A tryptophan in a loop, beside a proline and a tyrosine, marked this site on the heat shock protein HslJ from Shimia. The neighboring strands offered isoleucine and valine among several glutamates. The binder was a helical miniprotein of 86 residues.

Target sequence: MKRLFPLFGLVALTACDPSETLTKYGGGDYAWRLVEVDGKPVNFPNEISFGAHGSVNGKGPCSEFSASQWAPYPWFEFKDVSGLRQETCAMTAQEDTYFADLAEMQIVEISGPNMVLSNEAGREMVFVGITDGG

Starting binder: EEEAEAELAAMSQEEREELYRALIRMLLQIPKDIQLYRRLIAEAGGDEEAVAFYKYMIEQLKKDVELIRMYIRILLKLRFEARAQQ

This is the structural model for those sequences.
């Protein structure tokens, strides 16, 4: 019976409406590029976008990927990442870290063309909106 | 909201970042507190006064979420404005 507690709480907060994710609160306004993790610049190509119905699509250094984000805004959960990784990619470690960092994030806030993911441990991922690569 | 922005702008950058982290922790606790009250409602067995109190507490927590979101948006605005001036 205890397993229903966390799931029930998440569902109950936003009236269980998937349209109430970050996508409607500025997250869907841009494709996003990660530029900093914990204050340190990122040195690999990347892009992530948030669509309707919990959809997430992006490009890492080694793969195009899809994933899910169903948490109600301002909460954030990156889950179910899927994609085919190129065998010859030199940046597999950076991509693994990128996905792992996204999976640790719990809160999203957007300020214009800036998006910040945060967690309870004080970690942050800072993204900038891509303005001409739509 | 303008009064909150003036108050936050008067803080140092270090103080604002500490407040930001505290507000993140509060946001992560609130869903847990709401879920507890919803469970208490389900277990109340027809006690109408208890149910009314639990529903009231949930509504207060929802108001807290909205207030915390406003503060976080302002703190991020100030952070990125400060970066643009560097």
């Amino acid at each position: 019976m205890k397993r229903l507690f966390p799931l029930f709480g998440l569902v109950a907060l936003t009236a269980c409406d998937p349209s109430e994710t970050l996508t409607k609160y500025g997250g869907g306004d841009y494709a996003w590029r990660l530029v900093e993790v914990d204050g340190k610049p990122v040195n690999f190509p990347n892009e992530i976008s948030f669509g309707a119905h919990g959809s997430v699509n992006g490009k890492g250094p080694c793969s195009e990927f899809s994933a899910s984000q169903w948490a109600p805004y301002p909460w954030f959960e990156f889950k179910d990442v899927s994609g085919l990784r190129q065998e010859t990619c030199a940046m597999t470690a950076q991509e693994d870290t990128y996905f792992a960092d996204l999976a640790e994030m719990q809160i999203v806030e957007i300020s214009g063309p800036n998006m910040v993911l945060s967690n309870e441990a004080g970690r942050e991922m800072v993204f900038v909106g891509i303005t001409d690569g739509g | 909201e303008e009064e909150a922005e003036a108050e936050l702008a008067a803080m140092s950058q270090e103080e604002r970042e500490e407040l930001y982290r505290a507000l993140i922790r509060m946001l992560l606790q609130i869903p847990k507190d709401i879920q507890l009250y919803r469970r208490l409602i389900a277990e109340a067995g027809g006690d109408e006064e208890a149910v009314a109190f639990y529903k009231y507490m949930i509504e207060q927590l929802k108001k807290d979420v909205e207030l915390i979101r406003m503060y976080i948006r302002i703190l991020l605005k100030l952070r990125f404005e400060a970066r643009a001036q560097q």

All structures and binding effects here were model predictions, and experiments might disagree.

At the start, binder helix 2 laid Leu27 and Pro31 against target Trp75, and Ile24, Leu27 and Leu28 against target Ile107. Helix 3 ran from the same loop across the strands. This design was the first reference, the running best on which each round's edits were made.

## Round 1

With K32S+R73Y, predicted binding was compromised. Binder position 32 had no steady contact either way. Tyr73 settled against target Ile110 and Ser111, but the binder moved and its Tyr20 and Ile24 lost target Ser118, which may have outweighed the gain.

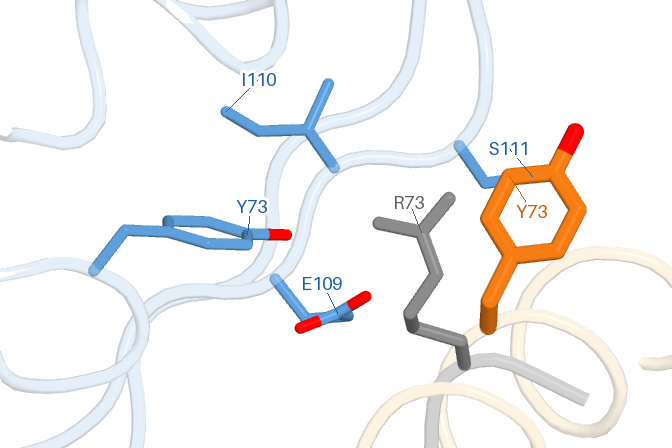
R73Y near target Glu109, Ile110 and Ser111, with the old side chain gray, the new one orange and target residues blue. The close-ups each come from a single predicted structure, whose polar contacts are dashed; the discussion ignores those that don't recur across predictions.

## Round 2

For the Y20L+L28E+L76K+F80Y variant, predicted binding deteriorated sharply. No reliable placement emerged. The edits removed binder Tyr20's hydrogen bond to target Ser118 and put charges where leucines had met target Ile107 and Val116. Burying charge is costly, though no single edit could be blamed.

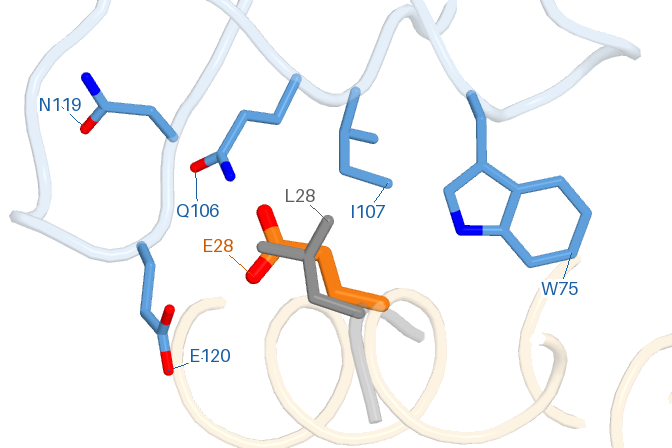
L28E overlaid on the earlier pose, near target Gln106, Ile107 and Glu120.

## Round 3

Here L27N+L28V lowered predicted binding. Binder Asn27 kept the backbone hydrogen bond to target Trp75 but lost Pro74, while Val28 kept the leucine's partners. Reduced hydrophobic cover plausibly cost more than a new salt bridge from binder Lys32 to target Glu120 returned.

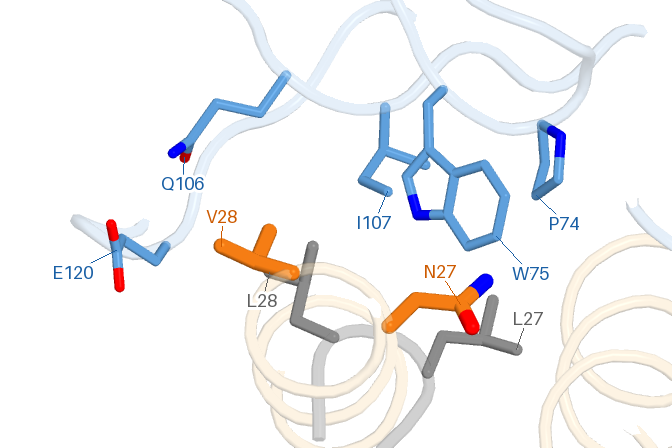
L27N+L28V among target Pro74, Trp75, Ile107 and Glu120.

## Round 4

Following Y20Q+L27R, the binder was predicted to bind far more weakly. Its position became uncertain. Binder Leu27 had rested on target Pro74 and Ile107, probably a poor setting for a charge, but the loss of Tyr20's ring could also have mattered.

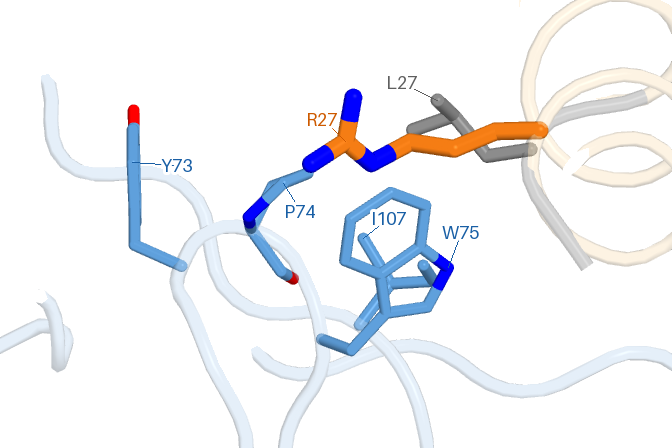
L27R overlaid on the earlier pose, near target Pro74, Trp75 and Ile107.

## Round 5

Introducing A4E+A22T+P31R+L76Y raised the binder's predicted affinity, and this variant became the reference. Binder Arg31 kept the proline's contact with target Trp75 and added a salt bridge to Glu77; removing proline may also have steadied the helix. Binder Tyr76 stayed on target Val116, while positions 4 and 22 made no lasting contact.

The binder resettled, its Arg21 reaching target Gly122 and its Leu27 leaving Pro74. The new bridge was a plausible contributor, but the edits were never separated.

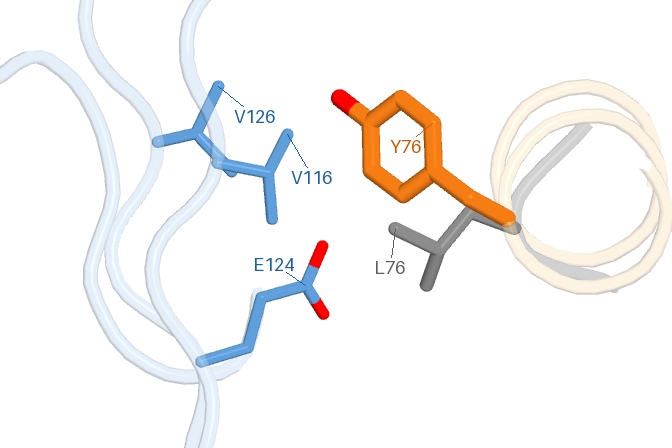
L76Y near target Val116, Glu124 and Val126, with the old binder laid onto the new pose.

## Round 6

With I30K+R79Y, predicted binding was severely compromised. The complex could not be modelled with confidence. Binder Ile30 had only grazed target Trp75, whereas Arg79 had formed a salt bridge with target Glu124. Tyrosine could not replace that charge, making it the likelier cause.

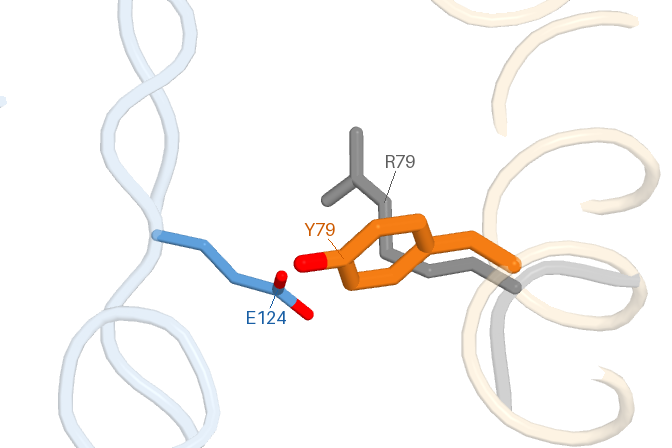
R79Y overlaid on the earlier pose beside target Glu124.

## Round 7

For the I24A+I72Y variant, modelled binding deteriorated greatly. Binder Ile24 had fitted against target Ile107, Asn119 and Glu120, which alanine hardly reached. Tyr72 gained target Ile107 and Glu109, but the binder's Tyr20 lost its hydrogen bond and Arg69 its salt bridge. Bulk on helix 3 apparently did not compensate for a gap on helix 2.

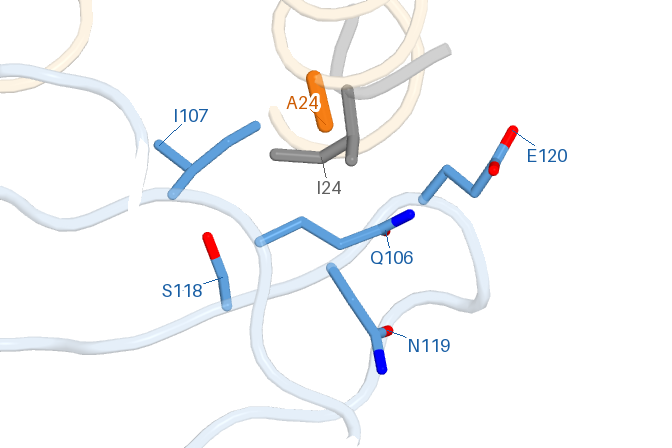
I24A facing target Ile107, Asn119 and Glu120.

## Round 8

Here L28Y+R69W sharply lowered predicted binding. No dependable pose was found. Binder Arg69 had hydrogen-bonded to target Tyr73 and paired with Glu109. Tryptophan removed that charge, and either new ring may have crowded the interface.

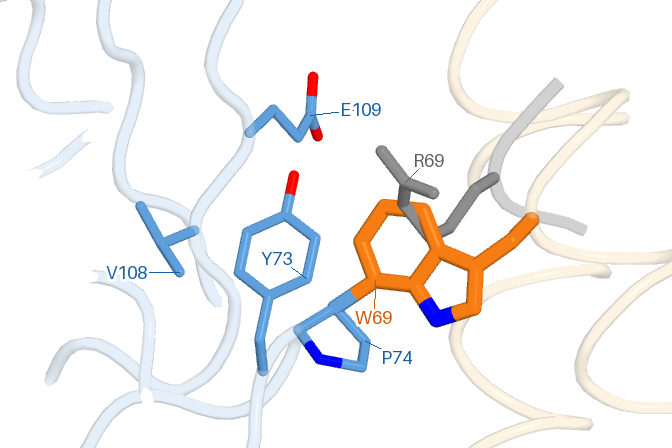
R69W near target Tyr73, Pro74 and Glu109.

## Round 9

Following R31A+R69E, the binder was expected to bind much more weakly. Binder Ala31 still touched target Trp75 but could not pair with Glu77. Glu69 lost target Tyr73 and brought a negative charge close to Glu109. Attraction had probably turned to repulsion, and the binder shifted.

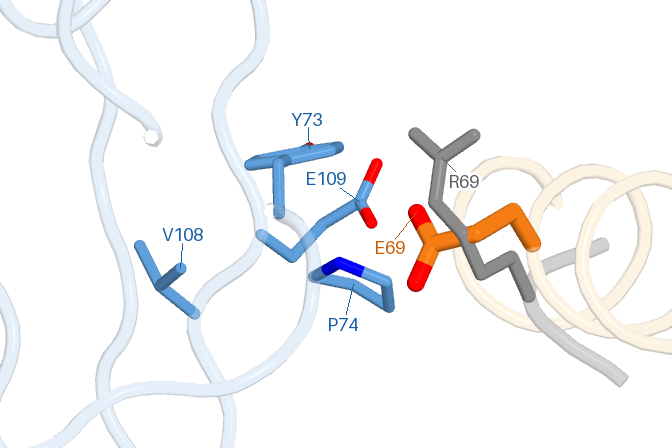
R69E near target Tyr73, Pro74 and Glu109.

## Round 10

Introducing I24N+K55M lowered the binder's predicted affinity. Binder position 55 stayed out of contact, pointing to Asn24. It kept target Ile107 and hydrogen-bonded to Ser118, but gave up Asn119 and Glu120. A polar bond seemed a poor exchange for isoleucine's hydrophobic fit.

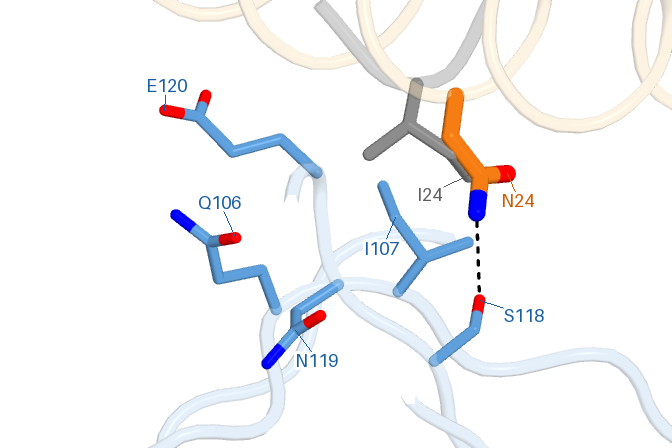
I24N among target Ile107, Ser118, Asn119 and Glu120.

## Round 11

With L28Y+Y76W+R79Q+R83I, predicted binding was badly compromised. The binder found no trustworthy placement. Its Arg79 and Arg83 had both paired with target Glu124, and both charges went as two other side chains grew. Lost attraction and crowding were each plausible.

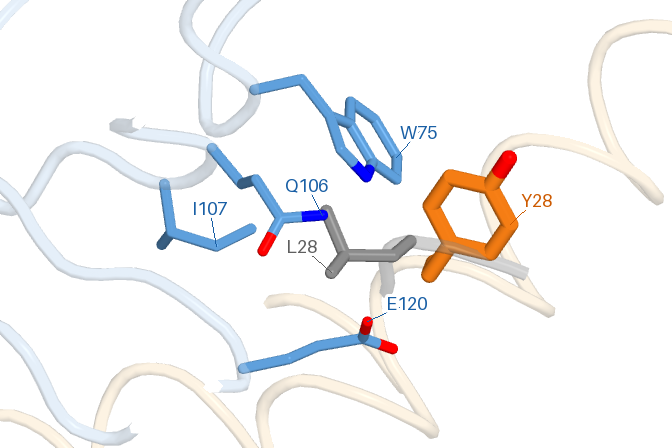
L28Y near target Trp75, Gln106, Ile107 and Glu120.

## Round 12

For the R25W+I30V+R38N+I72R variant, predicted binding deteriorated. The replaced binder residues had made little or no contact. Val30 now leaned on target Trp75, while Arg72 merely brushed Ile107, Glu109 and Ser118. The binder moved and its Tyr20 lost target Ser118, though the contacts did not reveal which edit was responsible.

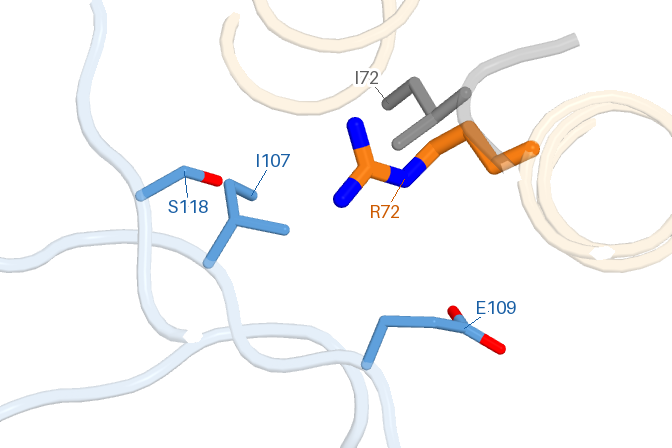
I72R near target Ile107, Glu109 and Ser118.

## Round 13

Here Y20K+F80R raised predicted binding, and both edits passed into the reference. Binder Lys20 traded tyrosine's hydrogen bond with target Ser118 for a salt bridge to Glu124, which binder Arg83 released. Position 80 had no steady contact before or after. The lysine's pairing was the visible explanation, although both added charges may have suited this acidic surface.

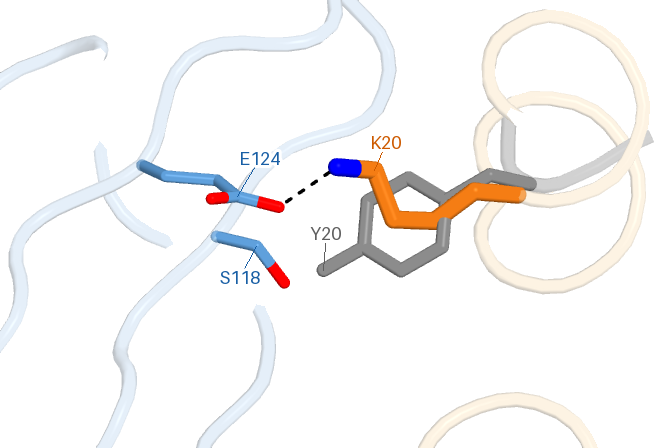
Y20K near target Ser118 and Glu124.

## Round 14

Following I24A+L27Y+R31Q+R79N, the binder was predicted to bind far more weakly. No convincing complex formed in the model. The edits changed both binder residues lying against target Ile107 and removed the arginines that paired with target Glu77 and Glu124, too much at once to rank the causes.

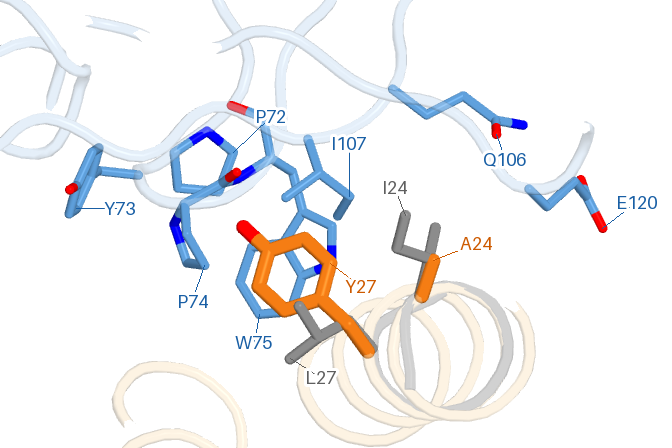
I24A+L27Y overlaid on the earlier pose, near target Pro74, Trp75 and Ile107.

## Round 15

Introducing I24L+L27M+L28Y+R38I greatly lowered the binder's predicted affinity. Binder Leu24 retained only target Ile107, Met27 reached Pro74, and Ile38 met Phe8. Tyr28 hydrogen-bonded to the backbone of target Asn119 and Glu120, while the binder shifted and its Arg21 left that loop. Such a large loss amid so many gains was not well explained by the contacts.

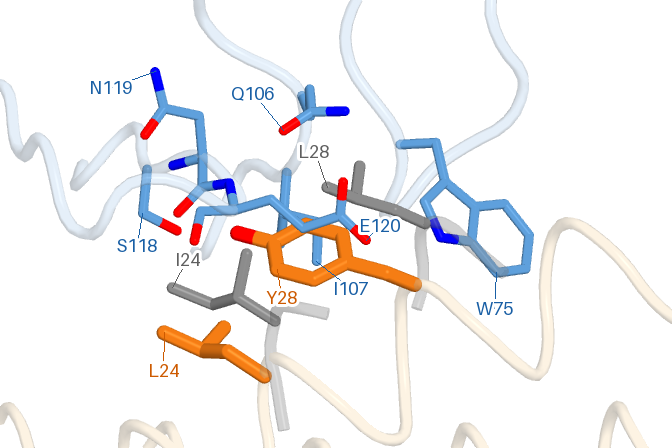
I24L+L28Y among target Gln106, Ile107, Asn119 and Glu120.

## Round 16

With L27N+Y76V, predicted binding was heavily compromised. In the current reference, binder Tyr76 spanned target Glu109, Val116 and Glu124 and hydrogen-bonded to Ser118; valine reached only Val116. Binder Asn27 added a hydrogen bond to target Trp75 but left Ile107. Both helices had lost nonpolar contact, which probably outweighed the new bond.

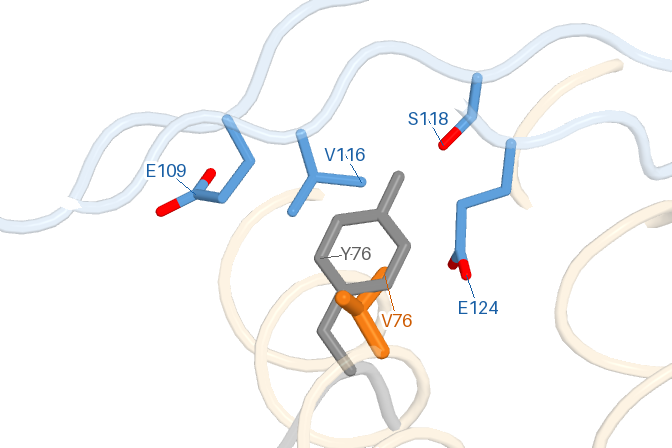
Y76V facing target Glu109, Val116, Ser118 and Glu124.

## Round 17

For the L28F+R31S+R38I+R69M variant, predicted binding persisted about unchanged, and the reference stayed. Binder Ser31 and Met69 gave up the salt bridges to target Glu77 and Glu109, and Ile38 made no steady contact. However, the binder shifted, with Phe28 adding target Trp75 and Ile107, and Met69 lying across Pro74, Ile107 and Glu109. Hydrophobic packing may have offset the lost bridges, which suggested that round 9 suffered from more than missing arginines.

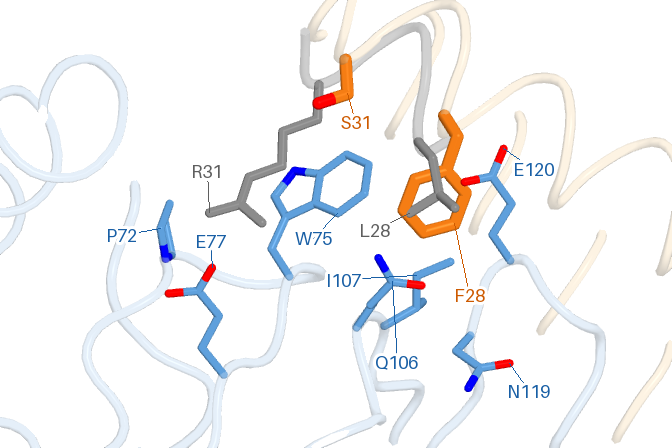
L28F+R31S near target Trp75, Glu77, Ile107 and Glu120.

## What the target wanted

The best design came from round 13 and carried A4E+Y20K+A22T+P31R+L76Y+F80R. It had a confidently modelled interface and was predicted to bind far better than the start.

Final binder: EEEEEAELAAMSQEEREELKRTLIRMLLQIRKDIQLYRRLIAEAGGDEEAVAFYKYMIEQLKKDVELIRMYIRILYKLRREARAQQ

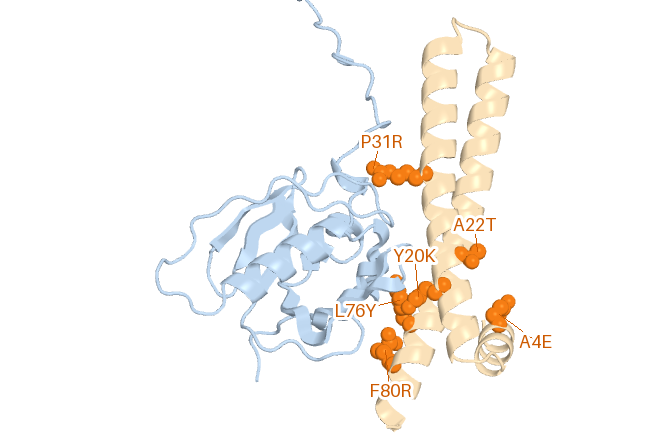
The final complex, with the target pale blue, the binder pale orange and the side chains changed from the start as orange spheres.

The predictions favored a hydrophobic center on helix 2: binder Ile24 and Leu27 against target Ile107, with Leu27 also holding Trp75 through a backbone hydrogen bond, and Leu28 beside Gln106 and Glu120. On helix 3, they favored binder Val65 against target Pro74 and Trp75, and Tyr76 across Val116 with a hydrogen bond to Ser118.

Around that center, they favored positive side chains facing the target's glutamates: binder Lys20 and Arg79 at Glu124, Arg31 at Glu77, Arg69 and Arg73 at Glu109, and Arg83 at Glu36. The arginines at 31 and 69 seemed replaceable when other packing compensated, whereas every variant lacking Arg79 fared far worse.

The changes to avoid, mostly inferred from combined edits, were small or polar residues at binder position 24, polar or charged ones at 27, an acid at 69 and a short side chain at 76. Tyrosine at 28 appeared only in much poorer designs, although phenylalanine was tolerated in one combination. Extra hydrogen bonds alone did not secure stronger predicted binding.